Researcher: The target is a HEAT repeat protein from Desulfobacter, with this sequence: MKDHIFGNLIDWGSTLDTLHLLRDSATLDDHQEELIRLLRYDKNWRLREAAVEAAVTLRKPSIEMVNQIVQLIKRDDLYYNIRIMATEVLSTLLPVIMENKELNKNLVRVFINEANHEVSALLSSPVPPIFHDVLDITYEQIQKFAATV

The starting design is a 92-residue minibinder: MTEEELLEYFSYSGDSSSASSLKEELKELKEENGGEEILSIEIDKPERIPISLSPDKYQVPLEIKVQLKNGKVVRIFPNIVVSLEKLKELLQ

The predicted pose of the binder on its target:
Amino acid sequence: MKDHIFGNLIDWGSTLDTLHLLRDSATLDDHQEELIRLLRYDKNWRLREAAVEAAVTLRKPSIEMVNQIVQLIKRDDLYYNIRIMATEVLSTLLPVIMENKELNKNLVRVFINEANHEVSALLSSPVPPIFHDVLDITYEQIQKFAATV
Amino acid sequence: MTEEELLEYFSYSGDSSSASSLKEELKELKEENGGEEILSIEIDKPERIPISLSPDKYQVPLEIKVQLKNGKVVRIFPNIVVSLEKLKELLQ
Repeated sequence: MKDHIFGNLIDWGSTLDTLHLLRDSATLDDHQEELIRLLRYDKNWRLREAAVEAAVTLRKPSIEMVNQIVQLIKRDDLYYNIRIMATEVLSTLLPVIMENKELNKNLVRVFINEANHEVSALLSSPVPPIFHDVLDITYEQIQKFAATV
Repeated sequence: MTEEELLEYFSYSGDSSSASSLKEELKELKEENGGEEILSIEIDKPERIPISLSPDKYQVPLEIKVQLKNGKVVRIFPNIVVSLEKLKELLQ
């Protein structure tokens, strides 16, 4: 049976209430696929913003979660503050991913190499200075970890 | 304001893709509501700090209320690029 805890995203006020309850009760780790559904919902920037903010509280982020965070960072159709927040979330989750011995090492290696590629590409492109600054910081962290895989 | 007035309001944003994207979003809204005509549109005051993309180009996430002729109110959440002058108008 699939997890549907966030319900119909058109009812975004209820979805936000549920998201905040899960964050505050530290149970969000059990609903990461549903959190990804919020991250991918294109019709409401309020939900996406809240989902990115909540993702920073994950204690056992999955590889798919951090892959989805990287996808948000590279989306040039998103409000830049969300891309900046996603980059900061990635920086917070990186050491947690790299230190988690339960994760498939090959999937971690593929993830870190892909993140390295995508952030490097963004740094070579015309992006606002505030976004460039946060990408620089995260890039240094990614390169440090990429050297260890 | 009307749909035409809304699209004209943003056509001088300095980024024509924002007006085109908004036009498509309104078309989808009407199709999802049985082809119902738009009665009026209201732009909410921005609630987030705009991001400067360049000296006269600001990215602003908006909430726009669309009242249909059948009385239904539907909200859309476009990410708009506007000039500084347009931004000042939105912030008033």

How does it sit on the target?

Modeller: All the structures and outcomes here are predicted, and none is measured. The binder covers an aromatic patch formed by the target's W45, Y79 and Y80, using R48, I51, L53, Q59, P61 and N79. Its F77 lies against target W12, N44, W45 and R46. Salt bridges join binder E32 to target K43, binder E47 and E63 to target R46, and binder R48 to target E49.

Researcher: What do the binder mutations R48L, I49V and S52L do in the first step?

Modeller: They give a far poorer predicted binder. R48, in a loop, lies along target W45 and Y79 while pairing with E49, and leucine cannot supply that charge. Binder I49 bonds to target Y79 through its backbone, and S52 only grazes target P128, so R48L is the likeliest cause. The variant has no reliable placement to confirm that.

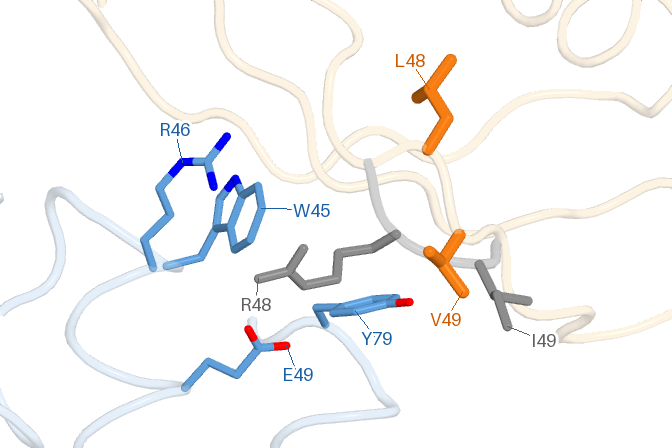
R48L and I49V are laid onto the earlier pose near target W45, R46, E49 and Y79, with old side chains gray, new ones orange and target residues blue. Here and below, any dashes link polar atoms that lie close in one sampled model; the description keeps to bonds found in a majority of the models.

Researcher: How about E28Q, I51Y and P78K on the starting design?

Modeller: That is expected to be a weaker binder, and its position becomes uncertain. I51, on strand 2, rests against target Y79 and Y80, where a bulkier tyrosine may not fit. Binder E28 has no steady contact and P78 just brushes target W45, though replacing a proline could also reshape its loop.

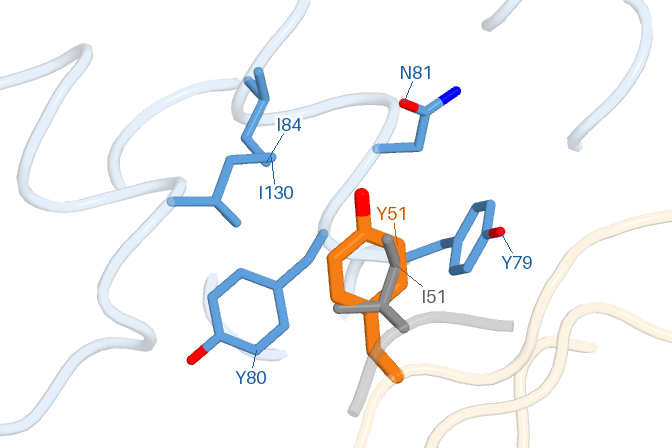
I51Y is shown with target Y79, Y80, N81, I84 and I130.

Researcher: And R48E with Q59M?

Modeller: The modelled interface deteriorates sharply, leaving no dependable pose. Glutamate would put a negative charge beside target E49, the arginine's former partner. On strand 3, Q59 hydrogen-bonds to the backbone of target L78 and Y80, which methionine cannot reproduce. Either loss could matter.

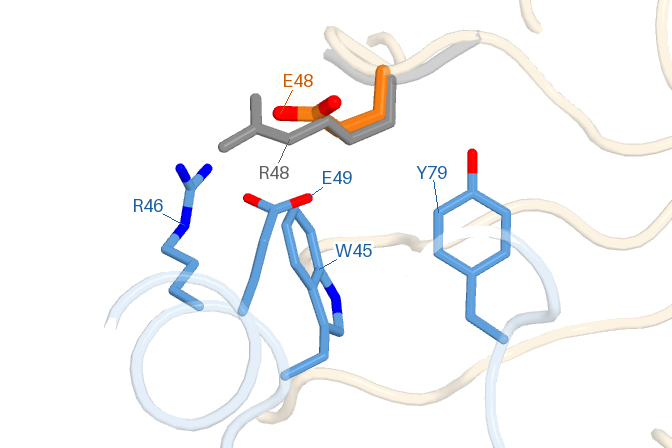
R48E is overlaid on the earlier pose beside target W45, R46, E49 and Y79.

Researcher: What happens with P61Q and F77Q?

Modeller: The design is expected to be a much weaker binder. P61, on strand 3, sits against target W45 and Y79, while the loop residue F77 touches both W12 and W45 of the target. Flexible, polar glutamines probably cover those rings poorly, although the new contacts cannot be read with confidence.

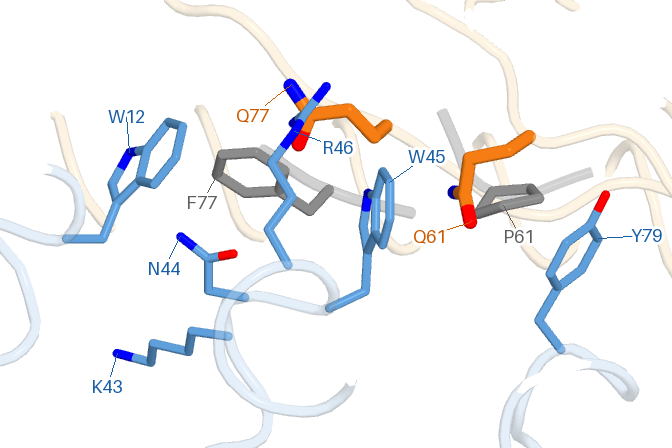
F77Q and P61Q appear among target W12, N44, W45, R46 and Y79.

Researcher: The next step combines I51K, F77I and N79H. How does it fare?

Modeller: It is a far poorer predicted binder, with no settled placement. Lysine brings a charge to the contact with target Y79 and Y80. Isoleucine keeps binder position 77 hydrophobic but loses the flat ring, and histidine puts a ring on strand 5 where N79 meets target Y79. Their effects cannot be separated.

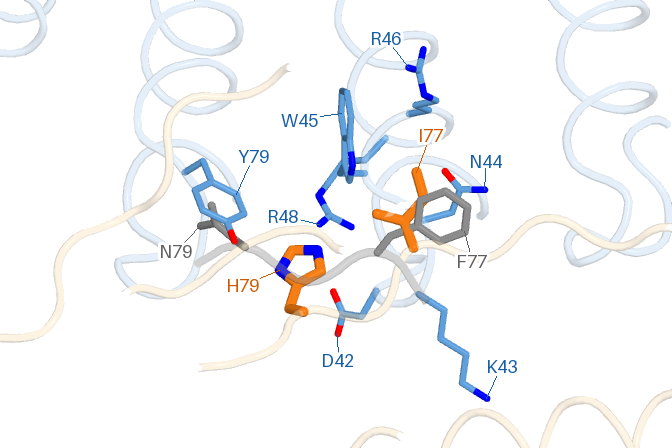
F77I and N79H are drawn with target residues including N44, W45, R46 and Y79.

Researcher: What about I51V and L53I, both on strand 2?

Modeller: The modelled interface is about as good as before, so the start remains the running best. V51 keeps target Y80 and trades Y79 for P128, while I53 meets target Y80 as the leucine does. The backbone of binder I49 gains a hydrogen bond to target N81. This strand seems to tolerate modest aliphatic swaps.

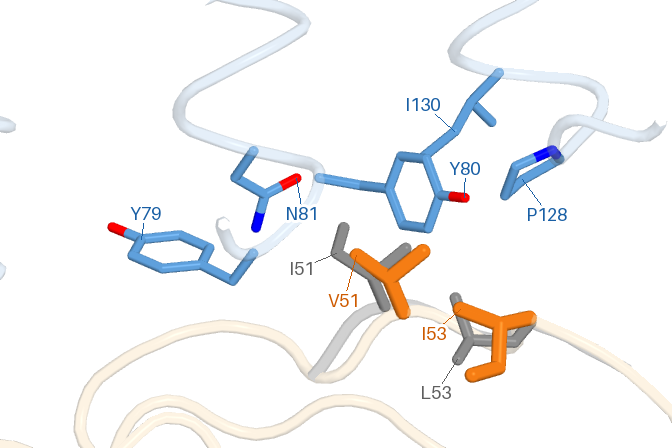
I51V and L53I are shown near target Y79, Y80, N81, P128 and I130.

Researcher: And E32Q with P61M?

Modeller: Predicted binding is essentially unchanged, and neither mutation is kept. On helix 2, Q32 gives up the salt bridge to target K43. M61 retains the proline's contacts with target W45 and Y79 and extends to N81 and I82. Binder I49 and I51 also pick up target N81, and I51 reaches P128. The gains may offset the lost bridge, or neither may matter much.

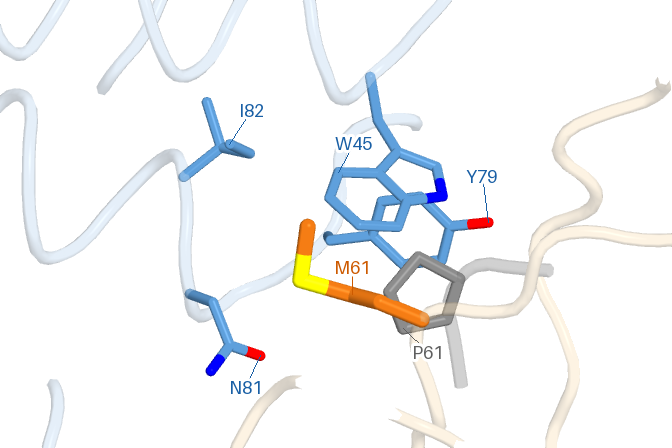
P61M is shown with target W45, Y79, N81 and I82.

Researcher: What comes of R48W, E63F and N79F?

Modeller: The modelled interface deteriorates greatly, and the binder has no trustworthy position. The mutations remove the charges that pair binder R48 with target E49 and binder E63, on strand 3, with target R46. They also add bulk beside target Y79. Extra rings apparently do not compensate, even on so aromatic a surface.

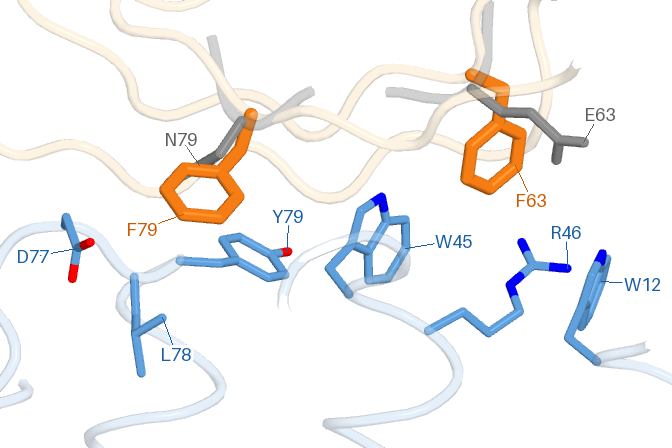
N79F and E63F appear with target W12, W45, R46, D77, L78 and Y79.

Researcher: Suppose R48L is paired with I49Y.

Modeller: This is expected to be a far weaker binder, with no clear pose. Leucine again removes the partner for target E49. Binder I49 holds target Y79 through a backbone hydrogen bond, which a larger side chain would not directly help. R48L is shared with the first step, but neither step isolates it.

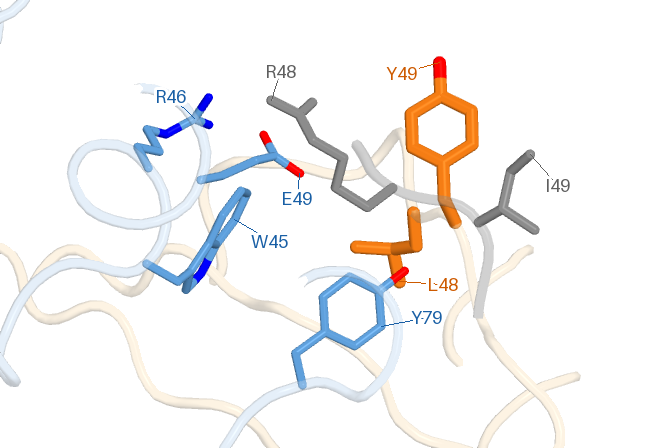
R48L and I49Y are laid onto the earlier pose near target W45, R46, E49 and Y79.

Researcher: And E47F with R48V, in that same loop?

Modeller: The result is a much poorer predicted binder. The original pair complements the target's charges, with binder E47 facing target R46 and binder R48 facing target E49. Hydrophobic replacements can form neither bridge, which may be why no convincing pose emerges.

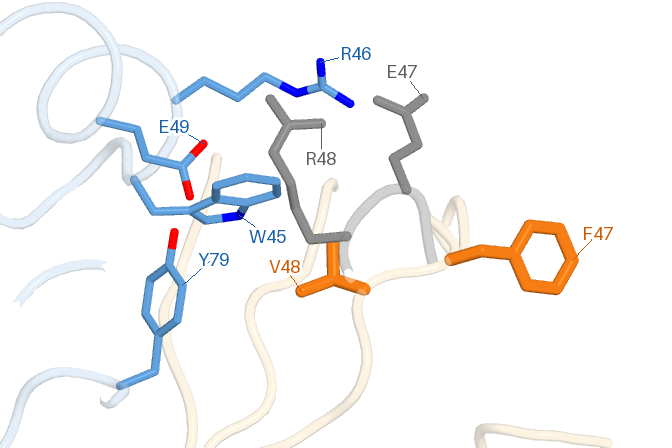
R48V and E47F are drawn beside target W45, R46, E49 and Y79.

Researcher: What do R48W and F77N do together?

Modeller: The modelled interface deteriorates severely, and the new contacts are uncertain. Both original residues lean on target W45. Tryptophan lacks the arginine's charge, and asparagine offers much less nonpolar surface than phenylalanine, so support around W45 may fail in both places.

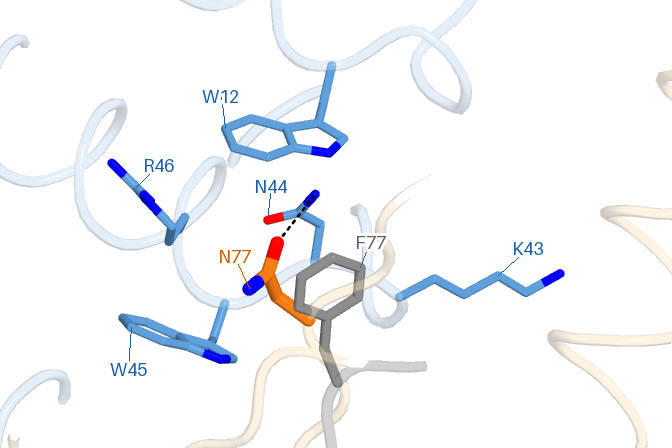
F77N is shown with target W12, K43, N44, W45 and R46.

Researcher: How about R48K, R75Y and N79I?

Modeller: That is a better predicted binder, and it becomes the running best. K48 keeps the bridge to target E49 and the contacts with W45 and Y79, without the arginine's close approach to the like-charged target R46. Where binder N79 meets only target Y79, I79 also reaches W45 and L78. Binder E47 now touches target W45 too, while position 75, on strand 4, has no steady contact before or after. Less repulsion and fuller hydrophobic cover are plausible reasons, but no single mutation can take the credit.

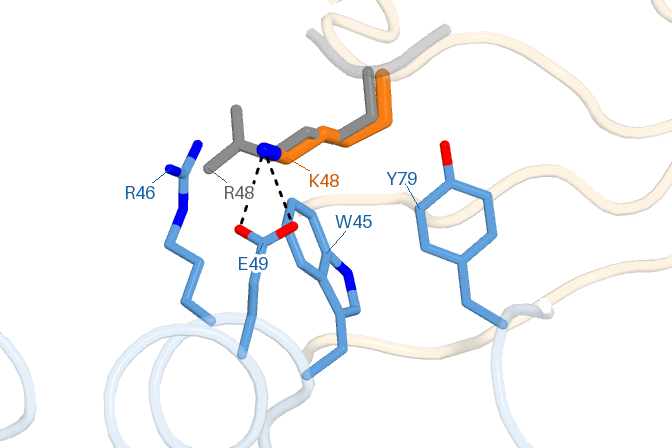
R48K is shown with target W45, R46, E49 and Y79.

Researcher: Building on that design, what do G14S and V60L do?

Modeller: The modelled interface improves, and both are carried forward. Neither binder position, 14 in a loop or 60 on strand 3, has a steady target contact before or after, so the contacts do not explain the gain. An effect on the binder's own fold is possible.

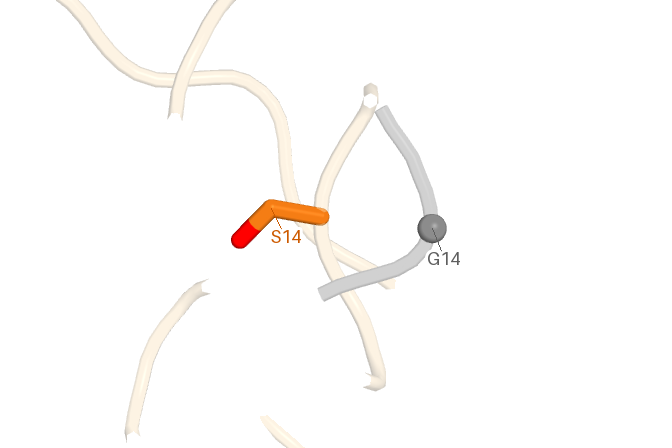
G14S is shown, with no target residue close enough to draw.

Researcher: What about L62M and F77A?

Modeller: Against the new running best, this is expected to be a much weaker binder, and it cannot be placed reliably. Binder L62, on strand 3, bonds to target W45 through its backbone, which methionine could also do. Alanine removes the ring lying against target W12, N44, W45 and R46, making F77A the likelier cause.

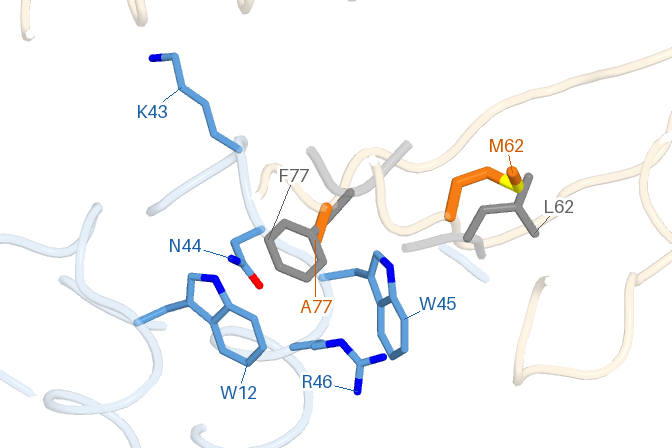
F77A and L62M appear beside target W12, K43, N44, W45 and R46.

Researcher: And Q59E, P61Q and F77Q?

Modeller: The modelled interface deteriorates sharply, with no secure pose, as it does when P61Q and F77Q are made in the starting design. In addition, glutamate at binder position 59 lacks the amide that can donate hydrogen bonds to the target backbone around L78 and Y80. Its own cost is unknown in this company.

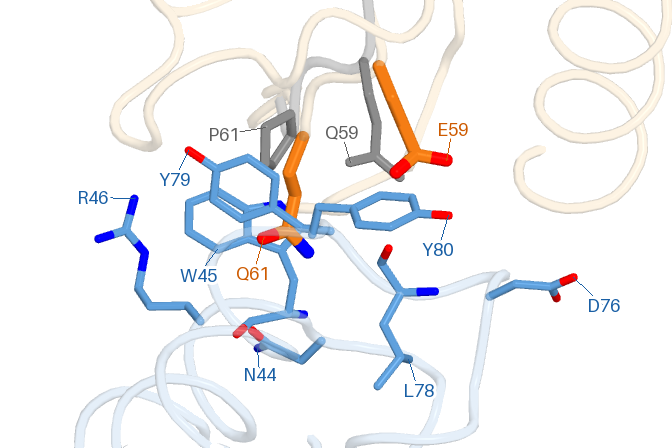
Q59E and P61Q are overlaid on the earlier pose near target W45, L78, Y79 and Y80.

Researcher: How does a step with K48V, Y75V and F77T turn out?

Modeller: It yields a far poorer predicted binder whose placement is unclear. Valine cannot replace the lysine's bridge to target E49, and threonine is probably too small to span target W12 and W45. Binder Y75 only skims target W12 in the running best, so its replacement may matter less.

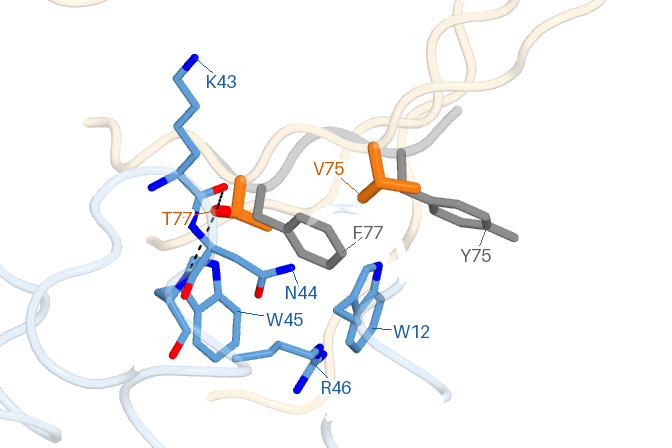
F77T and Y75V are drawn with target W12, K43, N44, W45 and R46.

Researcher: What about E32R, I51T and F77H?

Modeller: That is expected to be a weaker binder, so the running best stays. R32 loses the bridge to target K43 and rests against I10 instead. T51 keeps target Y79 and Y80 and adds a hydrogen bond to the Y80 backbone. H77 retains the phenylalanine's contacts, adding a hydrogen bond to target R46 and a backbone-to-backbone one with W45. A flat ring there seems able to preserve the pose, but the new bonds may not repay the cost of burying polar groups and reversing a charge.

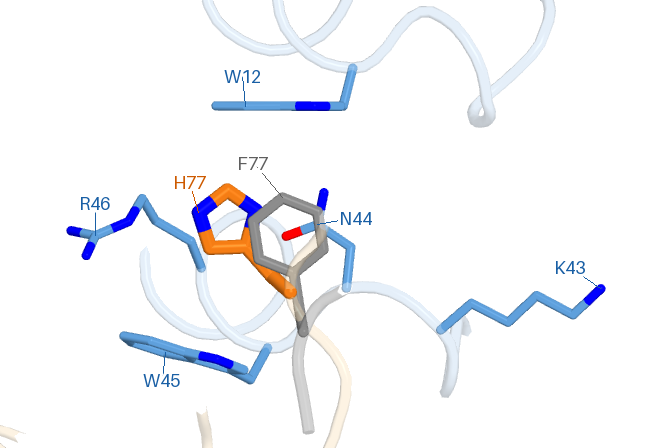
F77H is shown among target W12, K43, N44, W45 and R46.

Researcher: And S54E with V74A?

Modeller: This is expected to be a stronger binder, and it becomes the running best. Binder positions 54, on strand 2, and 74, on strand 4, make no lasting contact with the target in either form, so direct contacts leave the gain unexplained.

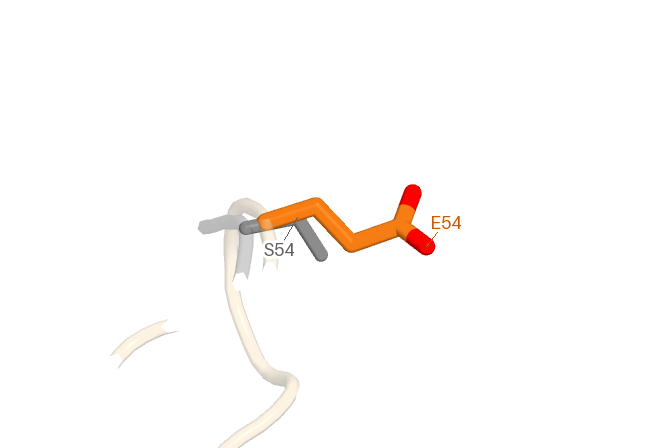
S54E is shown, with no target residue near enough to be drawn.

Researcher: Which design is best overall?

Modeller: The one carrying G14S, R48K, S54E, V60L, V74A, R75Y and N79I: MTEEELLEYFSYSSDSSSASSLKEELKELKEENGGEEILSIEIDKPEKIPISLEPDKYQLPLEIKVQLKNGKVAYIFPIIVVSLEKLKELLQ

It is a far better predicted binder than the start, with a confidently modelled interface. In it, binder Y75 lies against target W12, binder E28 joins E32 in pairing with target K43, and E32 also touches target I10.

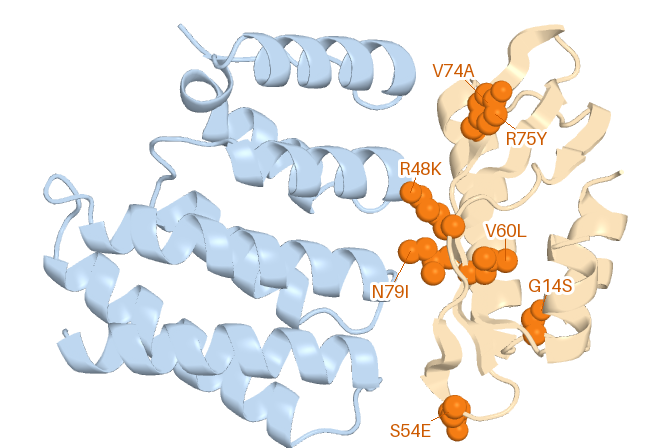
The whole final complex is shown with the target pale blue, the binder pale orange and the side chains that differ from the start as orange spheres.

Researcher: So what does this target want from a binder?

Modeller: The predictions favor close, mostly nonpolar cover of the target's W12, W45, Y79 and Y80. On the binder, that means phenylalanine at 77, isoleucine at 79, proline or methionine at 61, and aliphatic residues at 51 and 53. Hydrogen bonds come from binder Q59 and the backbones of I49 and L62. Around this patch, they favor matched charges: a positive side chain at binder 48, lysine in the best design, for target E49, and glutamates at 47 and 63 for target R46. The bridge to target K43 looks more dispensable.

They disfavor designs that remove the positive charge at binder 48, lose the ring at 77, or put polar residues at 51 and 61. Since every step combines mutations, these preferences for individual positions remain inferences.